Mutating a minibinder against a Spo0A domain protein

The target is a sporulation initiation factor Spo0A C-terminal domain-containing protein from Eubacteriales.

Target sequence: MISTDINYSPAAVRRLLLNLGATPRYIGFDYVIHAINLSMENSQYLLSVTKELYPDVAKKYHTTIYSVERDIRTVITAIWKRNPGLLSQIAGYPLEKKPTVGEFIAIMREYLLYHQETEHLQCPKESSFCSRNTARL

Starting binder sequence: SIKIEDLKLVELSMYAKKDEDGSISLIGAYFIKLNGKTIGGVRLRVYSDNTLEFILMMFRPDIKISIEVVYEKIKEEIREYLKKLKELQ

Computed backbone of the complex, before any changes:
């Protein structure tokens, strides 16, 4: 039941962006909605944003890859300026700087799919779980 | 105690990031499930030299699990991503 309580929908993407301070006045508003929807359907877009995601958005809107990236970046910048605290809350970790397009879309995807499941998690009191840990594979 | 085979990982995201030296790393996020319930989550980074970094780990307060079990489970899960990471360079 918990895994089905948060169902993705296109309307949910739009509402989330509006709450973050993005509006249809931005050219990139529809671009970023479509980019998020594509990544929800196929997560491999997040590995190939420039080579796969931007071209598919550009094709849909009859524009260029450069324009898609620029106009999405403008929306992200607006959100970062208006609601950086809310964006960090949605991300579930502190954002030290404005996210890249790929990171922003990953944040949106994660939140839209799973946000209720993180509400009861805590960093363990043991330092090994709360600090950076590295290992070679 | 909790064993590797009792865990299921749910991939939340995996995205490519260009590091300052021009190499590509992957940033991933997973839930950790036990018996169908989410007991924890991890955010990780895999560098171009196959170094694995846990950026953040979170668990329900009553869960006791060793970092070694988490590491081994993640290692199993990301094996194909290591091949993809090499291709992205």
């Amino acid at each position: 039941m918990i895994s089905t309580d948060i169902n993705y929908s296109p309307a949910a993407v739009r509402r989330l962006l509006l709450n973050l301070g993005a509006t249809p006045r931005y050219i990139g508003f529809d671009y970023v909605i479509h980019a998020i929807n594509l990544s929800m359907e196929n997560s491999q877009y997040l590995l190939s944003v420039t080579k796969e995601l931007y071209p598919d958005v550009a094709k849909k809107y009859h524009t260029t890859i450069y324009s898609v990236e620029r106009d999405i970046r403008t929306v992200i910048t607006a959100i970062w300026k208006r609601n950086p605290g809310l964006l960090s809350q949605i991300a579930g970790y502190p954002l030290e700087k404005k996210p890249t397009v790929g990171e922003f879309i990953a944040i949106m995807r994660e939140y839209l799919l799973y946000h209720q499941e993180t509400e009861h998690l805590q960093c363990p009191k043991e330092s090994s779980f709360c600090s950076r840990n590295t290992a070679r594979l | 105690s909790i064993k590797i085979e009792d865990l299921k990982l749910v991939e939340l995201s995996m995205y490519a990031k260009k590091d300052e030296d021009g190499s590509i790393s992957l940033i991933g996020a997973y839930f950790i499930k036990l018996n169908g319930k989410t007991i924890g989550g991890v955010r990780l980074r895999v560098y171009s030299d196959n170094t694995l970094e846990f950026i953040l780990m979170m668990f329900r307060p009553d869960i006791k699990i060793s970092i070694e079990v988490v590491y081994e489970k993640i290692k199993e899960e990301i094996r194909e991503y290591l091949k993809k990471l090499k291709e992205l360079q």

Every structure here is predicted, and every outcome is inferred from those predictions rather than measured.

What does K37E + L56I do to the starting binder? The pair is computed to be about neutral, so the start remains the running best. One mutation reverses a charge on the binder's third strand, and the other moves a side-chain branch closer to the backbone on the fourth. Neither design docks convincingly, leaving no reliable contacts to compare.

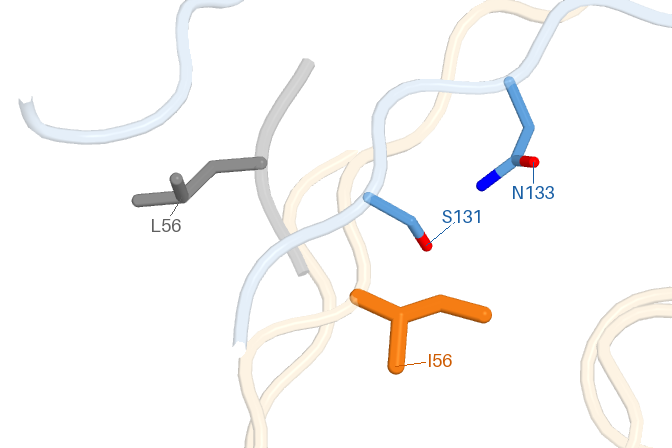
L56I near target Ser131 and Asn133, with the old binder overlaid on the new pose, the old side chain gray, the new one orange and target residues blue. Here and below, any dashes link polar atoms that lie close in one sampled model; the discussion ignores those that don't recur across predictions.

How about S13V + F54H? This design is computed to be unfavorable. The first strand trades a hydroxyl for a methyl group, while the fourth gets a more polar ring. The binder's placement is uncertain before and after, so contacts cannot explain the decline.

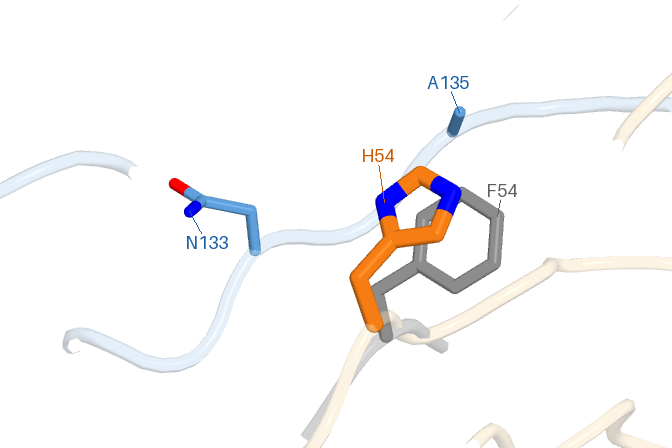
F54H with target Asn133 and Ala135.

What happens with F31P + D49L? The result is computed to be unfavorable. Proline lacks the backbone NH that a sheet uses for hydrogen bonding, so it may disturb the binder's second strand. A loop also loses a charge, however, and without a dependable pose the cause stays open.

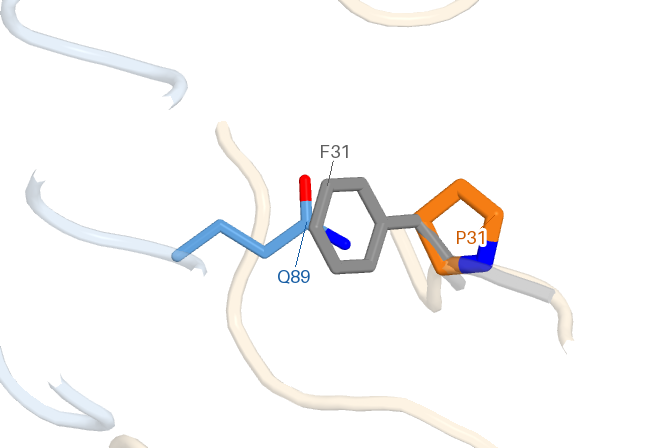
F31P near target Gln89, with the old binder overlaid on the new pose.

Where does G40A + S66A lead? It is computed to make little difference and is not kept. The third strand gains a methyl group and a loop loses a hydroxyl, and the binder still has no settled position on the target.

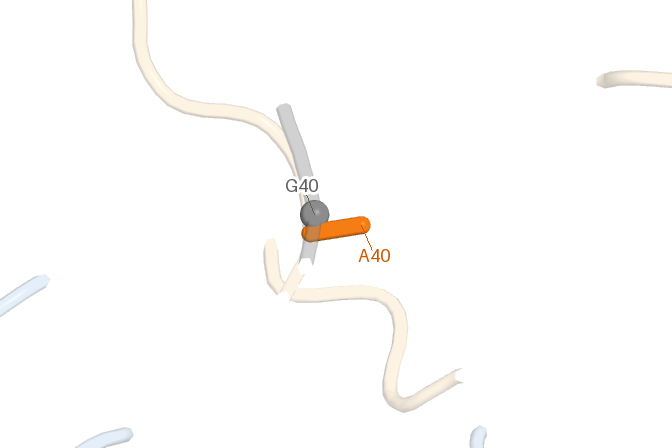
G40A, with the old binder overlaid on the new pose and no target residue near enough to draw.

How does N50I + E53Y fare? Against the start, it is computed to be unfavorable. Both mutations make the fourth strand more hydrophobic, replacing an amide and an acid, but no trustworthy interface emerges to show why that hurts.

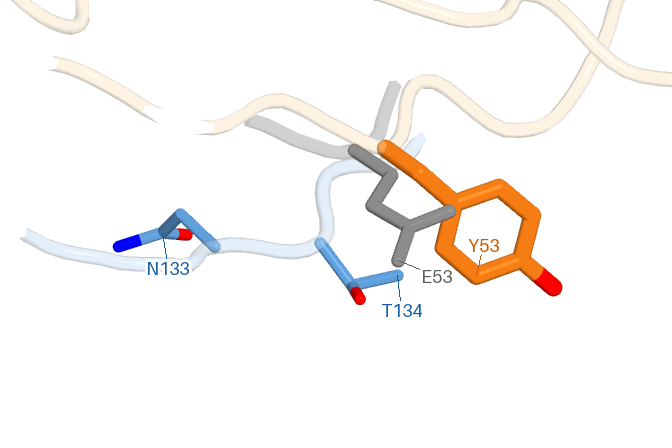
E53Y near target Asn133 and Thr134, with the old binder overlaid on the new pose.

What comes of F54G + Y71P? The combination is computed to be unfavorable. It strips aromatic rings from the fourth strand and the helix. Glycine can loosen a strand and proline can kink a helix, so the fold may suffer, though the docking is too uncertain to offer evidence.

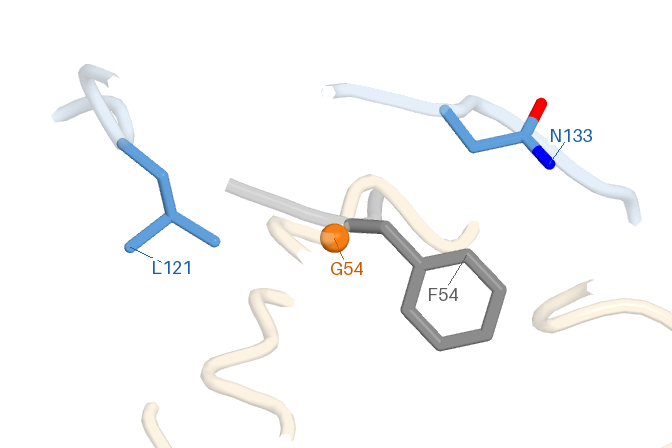
F54G near target Leu121 and Asn133, with the old binder overlaid on the new pose.

And Y15N + T51D? These mutations are computed to be unfavorable together. Tyrosine and threonine generally suit sheets better than asparagine and aspartate, so the first and fourth strands may be less stable. No reliable contacts are available to say more.

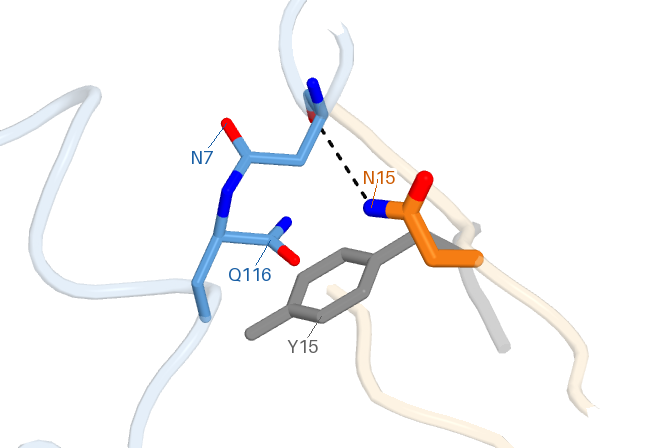
Y15N near target Asn7 and Gln116, with the old binder overlaid on the new pose.

What is the effect of A16I + F54Y? It is computed to be unfavorable. The first strand gains a bulky branched side chain, and the ring on the fourth gains a hydroxyl. With the pose unresolved, neither can be singled out.

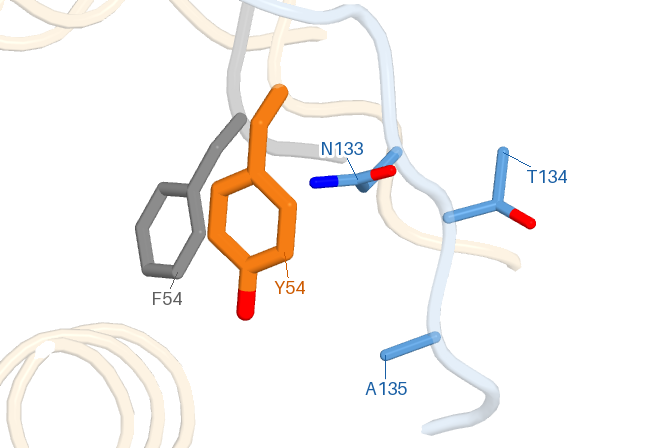
F54Y with target Asn133, Thr134 and Ala135.

How does M14A + F54Q compare with the running best? The change is computed to be unfavorable. Removing hydrophobic bulk from the first and fourth strands could weaken the binder's own packing, but that is a guess from chemistry, since neither design finds a clear binding site.

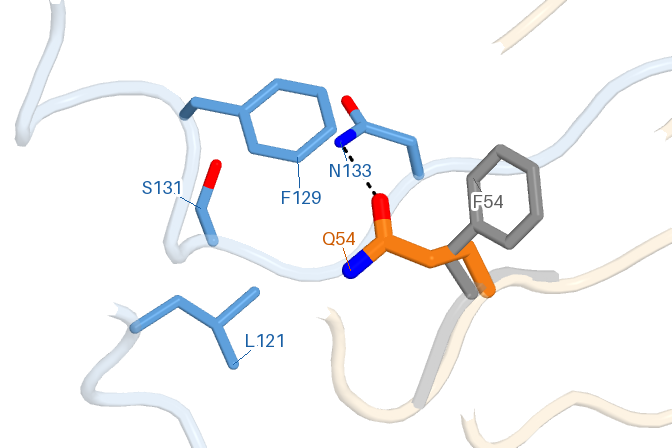
F54Q near target Leu121, Phe129, Ser131 and Asn133, with the old binder overlaid on the new pose.

What about A16L + L56F? This pair is computed to be unfavorable, and the start remains the running best. Here the same two strands gain hydrophobic bulk. The binder's position is still doubtful, so the interface offers no explanation.

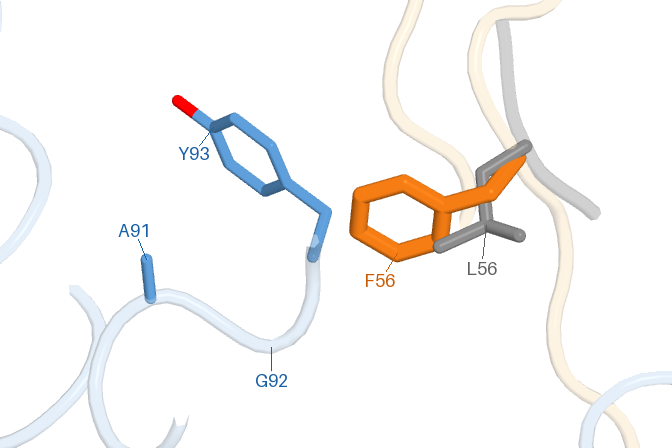
L56F with target Ala91, Gly92 and Tyr93.

What happens with F31L + L56I? The design is computed to be strongly favorable and becomes the running best. Where the start has no dependable pose, this binder takes a definite one. Its Leu31, on the second strand, rests against target Tyr114 and Glu117, while its Ile56, on the fourth, meets target Tyr93.

Leucine keeps a nonpolar surface but is smaller than phenylalanine, which may let it fit beside the tyrosine ring and the carbon stem of the glutamate. L56I changes little when paired with K37E, hinting that F31L matters, but neither mutation is tested alone and both may be needed.

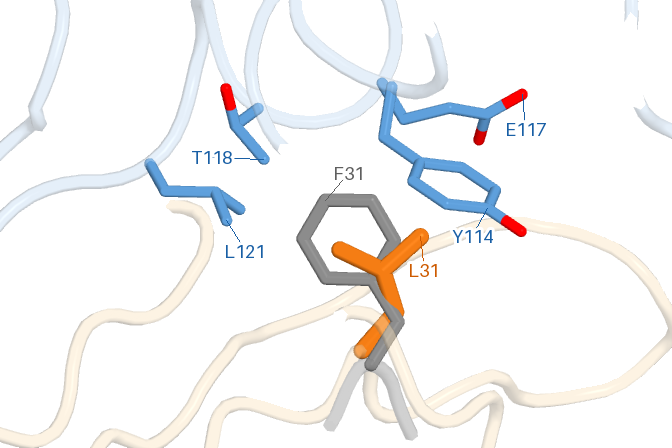
F31L with target Tyr114, Glu117, Thr118 and Leu121.

On that background, what does A16V + I55M do? It is computed to be strongly unfavorable, and the defined pose is lost. In the running best, binder Ala16 on the first strand forms a backbone-to-backbone hydrogen bond with target Leu46 and touches target Leu47. A branched valine might crowd that close approach. Binder Ile55 has no consistent target partner, but methionine could still alter the fourth strand.

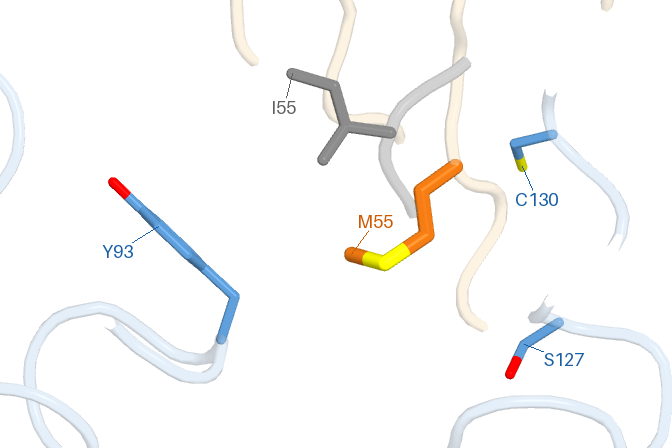
I55M near target Tyr93, Ser127 and Cys130, with the variant overlaid on the earlier pose.

How does the binder respond to K75S + R79E? This change to the helix is computed to be strongly unfavorable, leaving no reliable docking. Binder Lys75 lies against target Ala135 in the running best, and serine may be too short to reach it. Binder Arg79 makes no lasting target contact there, although reversing its charge could affect the helix or longer-range electrostatics.

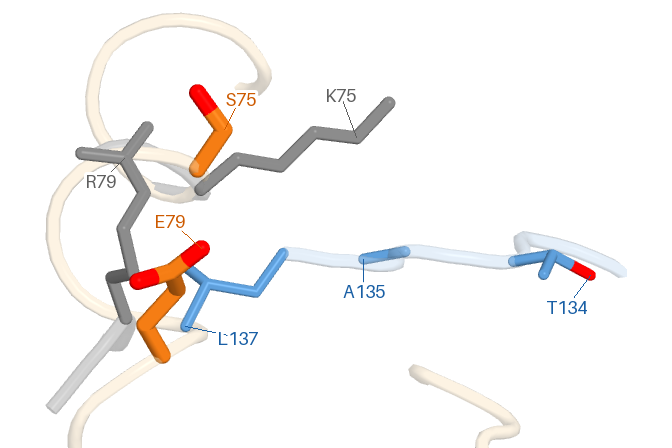
K75S + R79E near target Thr134, Ala135 and Leu137, with the variant overlaid on the earlier pose.

Where does L12Y + M57H lead? The outcome is computed to be strongly unfavorable. Beforehand, binder Leu12 on the first strand touches target Tyr114 and hydrogen bonds through its backbone to target Arg109, while binder Met57 on the fourth leans on target Phe129. Afterward the placement is uncertain. Stiffer, more polar rings may fit these aromatic partners less well than adaptable nonpolar chains do.

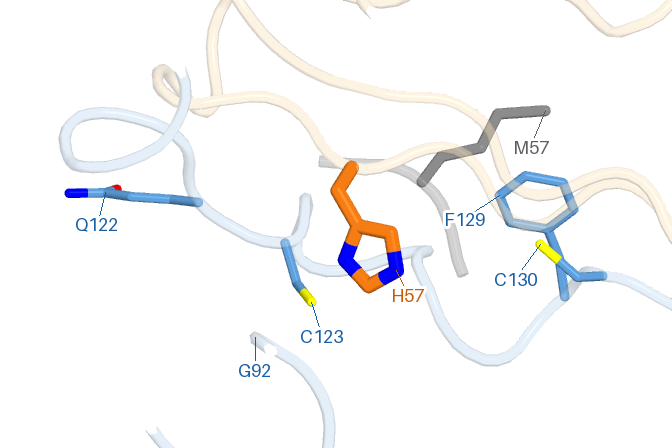
M57H near target Gly92, Gln122, Cys123, Phe129 and Cys130, with the variant overlaid on the earlier pose.

What comes of V10W + N50I? Together they are computed to be strongly unfavorable, and the binder no longer settles in place. In the running best, its Val10 on the first strand sits against target Tyr114, where tryptophan may be too large. Its Asn50 only grazes target Ala135 and Arg136, but isoleucine could also disturb the local backbone.

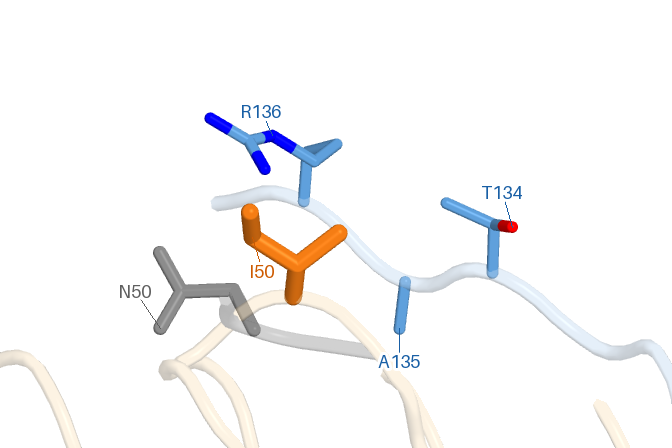
N50I near target Thr134, Ala135 and Arg136, with the variant overlaid on the earlier pose.

How does V10K + A16K fare? It is computed to be strongly favorable and becomes the running best. Curiously, neither new lysine on the first strand holds a steady contact with the target. Position 10 gives up target Tyr114, and position 16 gives up its hydrogen bond to target Leu46 and its contact with Leu47.

The binder shifts instead. Its Leu12 now reaches target Glu117, and its Tyr15 leaves target Leu46 and Glu103 to hydrogen bond with Tyr93 and lie against Glu110. A salt bridge between binder Lys33 and target Glu117 is lost along the way. The long, charged lysines may discourage the earlier arrangement and so favor a better one, though their separate roles are unknown.

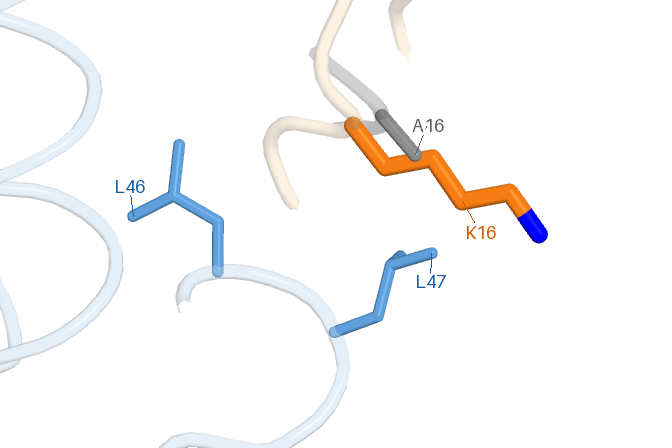
A16K with target Leu46 and Leu47.

What is the effect of K16A + T38V? The design is computed to be strongly unfavorable and is not kept. Neither binder position has a regular target partner in the running best. Now Ala16 recovers its backbone bond to target Leu46 and its contact with Leu47, and Val38 on the third strand touches target Leu121.

The pose moves as well. Binder Lys10, Tyr15 and Arg43 gain packing against target Tyr114, Glu103 and Tyr93, respectively, while binder Leu12, Tyr15 and Lys17 lose theirs against target Glu117, Glu110 and Tyr93. This partial return to the earlier arrangement suggests that Lys16 helps select the pose, although T38V may share the blame. New contacts at the mutated sites do not guarantee a better design.

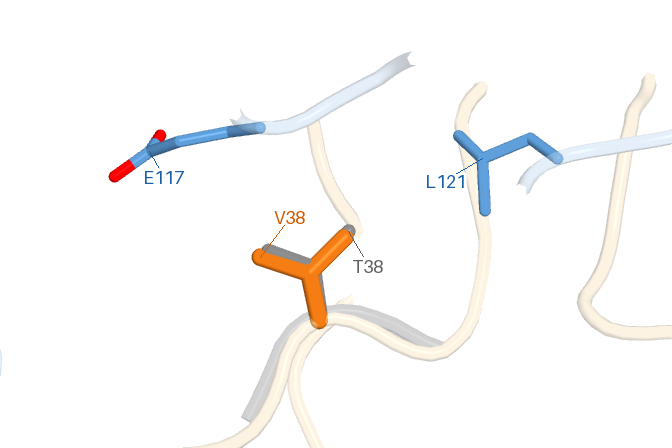
T38V near target Glu117 and Leu121, with the old binder overlaid on the new pose.

The best design overall carries V10K + A16K + F31L + L56I. It is computed to be far more favorable than the start, and its interface is predicted with confidence.

Final binder sequence: SIKIEDLKLKELSMYKKKDEDGSISLIGAYLIKLNGKTIGGVRLRVYSDNTLEFIIMMFRPDIKISIEVVYEKIKEEIREYLKKLKELQ

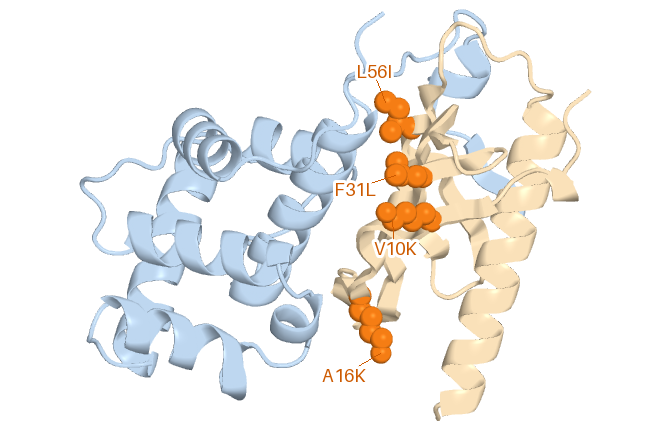
The whole final complex, with the target pale blue, the binder pale orange and side chains that differ from the start as orange spheres.

So what does this target want from a binder? The predictions favor a sheet offering medium-sized nonpolar side chains around target Tyr114 and Glu117. Binder Leu12 covers both and Leu31 meets Glu117, while Ile56, Met58 and the smaller Ala29 gather around Tyr114. Binder Met57, Phe59 and Ile67 supply a second nonpolar patch for target Phe129. Polar groups complete the fit: binder Ser13 hydrogen bonds to target Glu110, binder Arg43 forms a salt bridge with that same glutamate, and binder Tyr15 hydrogen bonds to target Tyr93.

They also favor an intact fourth strand, where binder Asn50, Leu52, Phe54 and Phe59 pair backbone to backbone with target Leu137, Ala135, Asn133 and Gln122, and binder Glu53 forms a salt bridge with target Arg132. From the binder's helix, Tyr71 hydrogen bonds to target Asn133, while Lys75, Ile78 and Arg79 lay their carbon chains against target Leu137. At binder positions 10 and 16, the favored choice is a pair of lysines with no steady target contact.

The predictions argue against replacing binder Phe54, placing larger hydrophobic residues at 10 or 16, putting polar rings at 12 and 57, removing the long basic side chains at 75 and 79, or introducing proline at 31 or 71. Each caution comes from paired mutations, so none is a verdict on a single residue.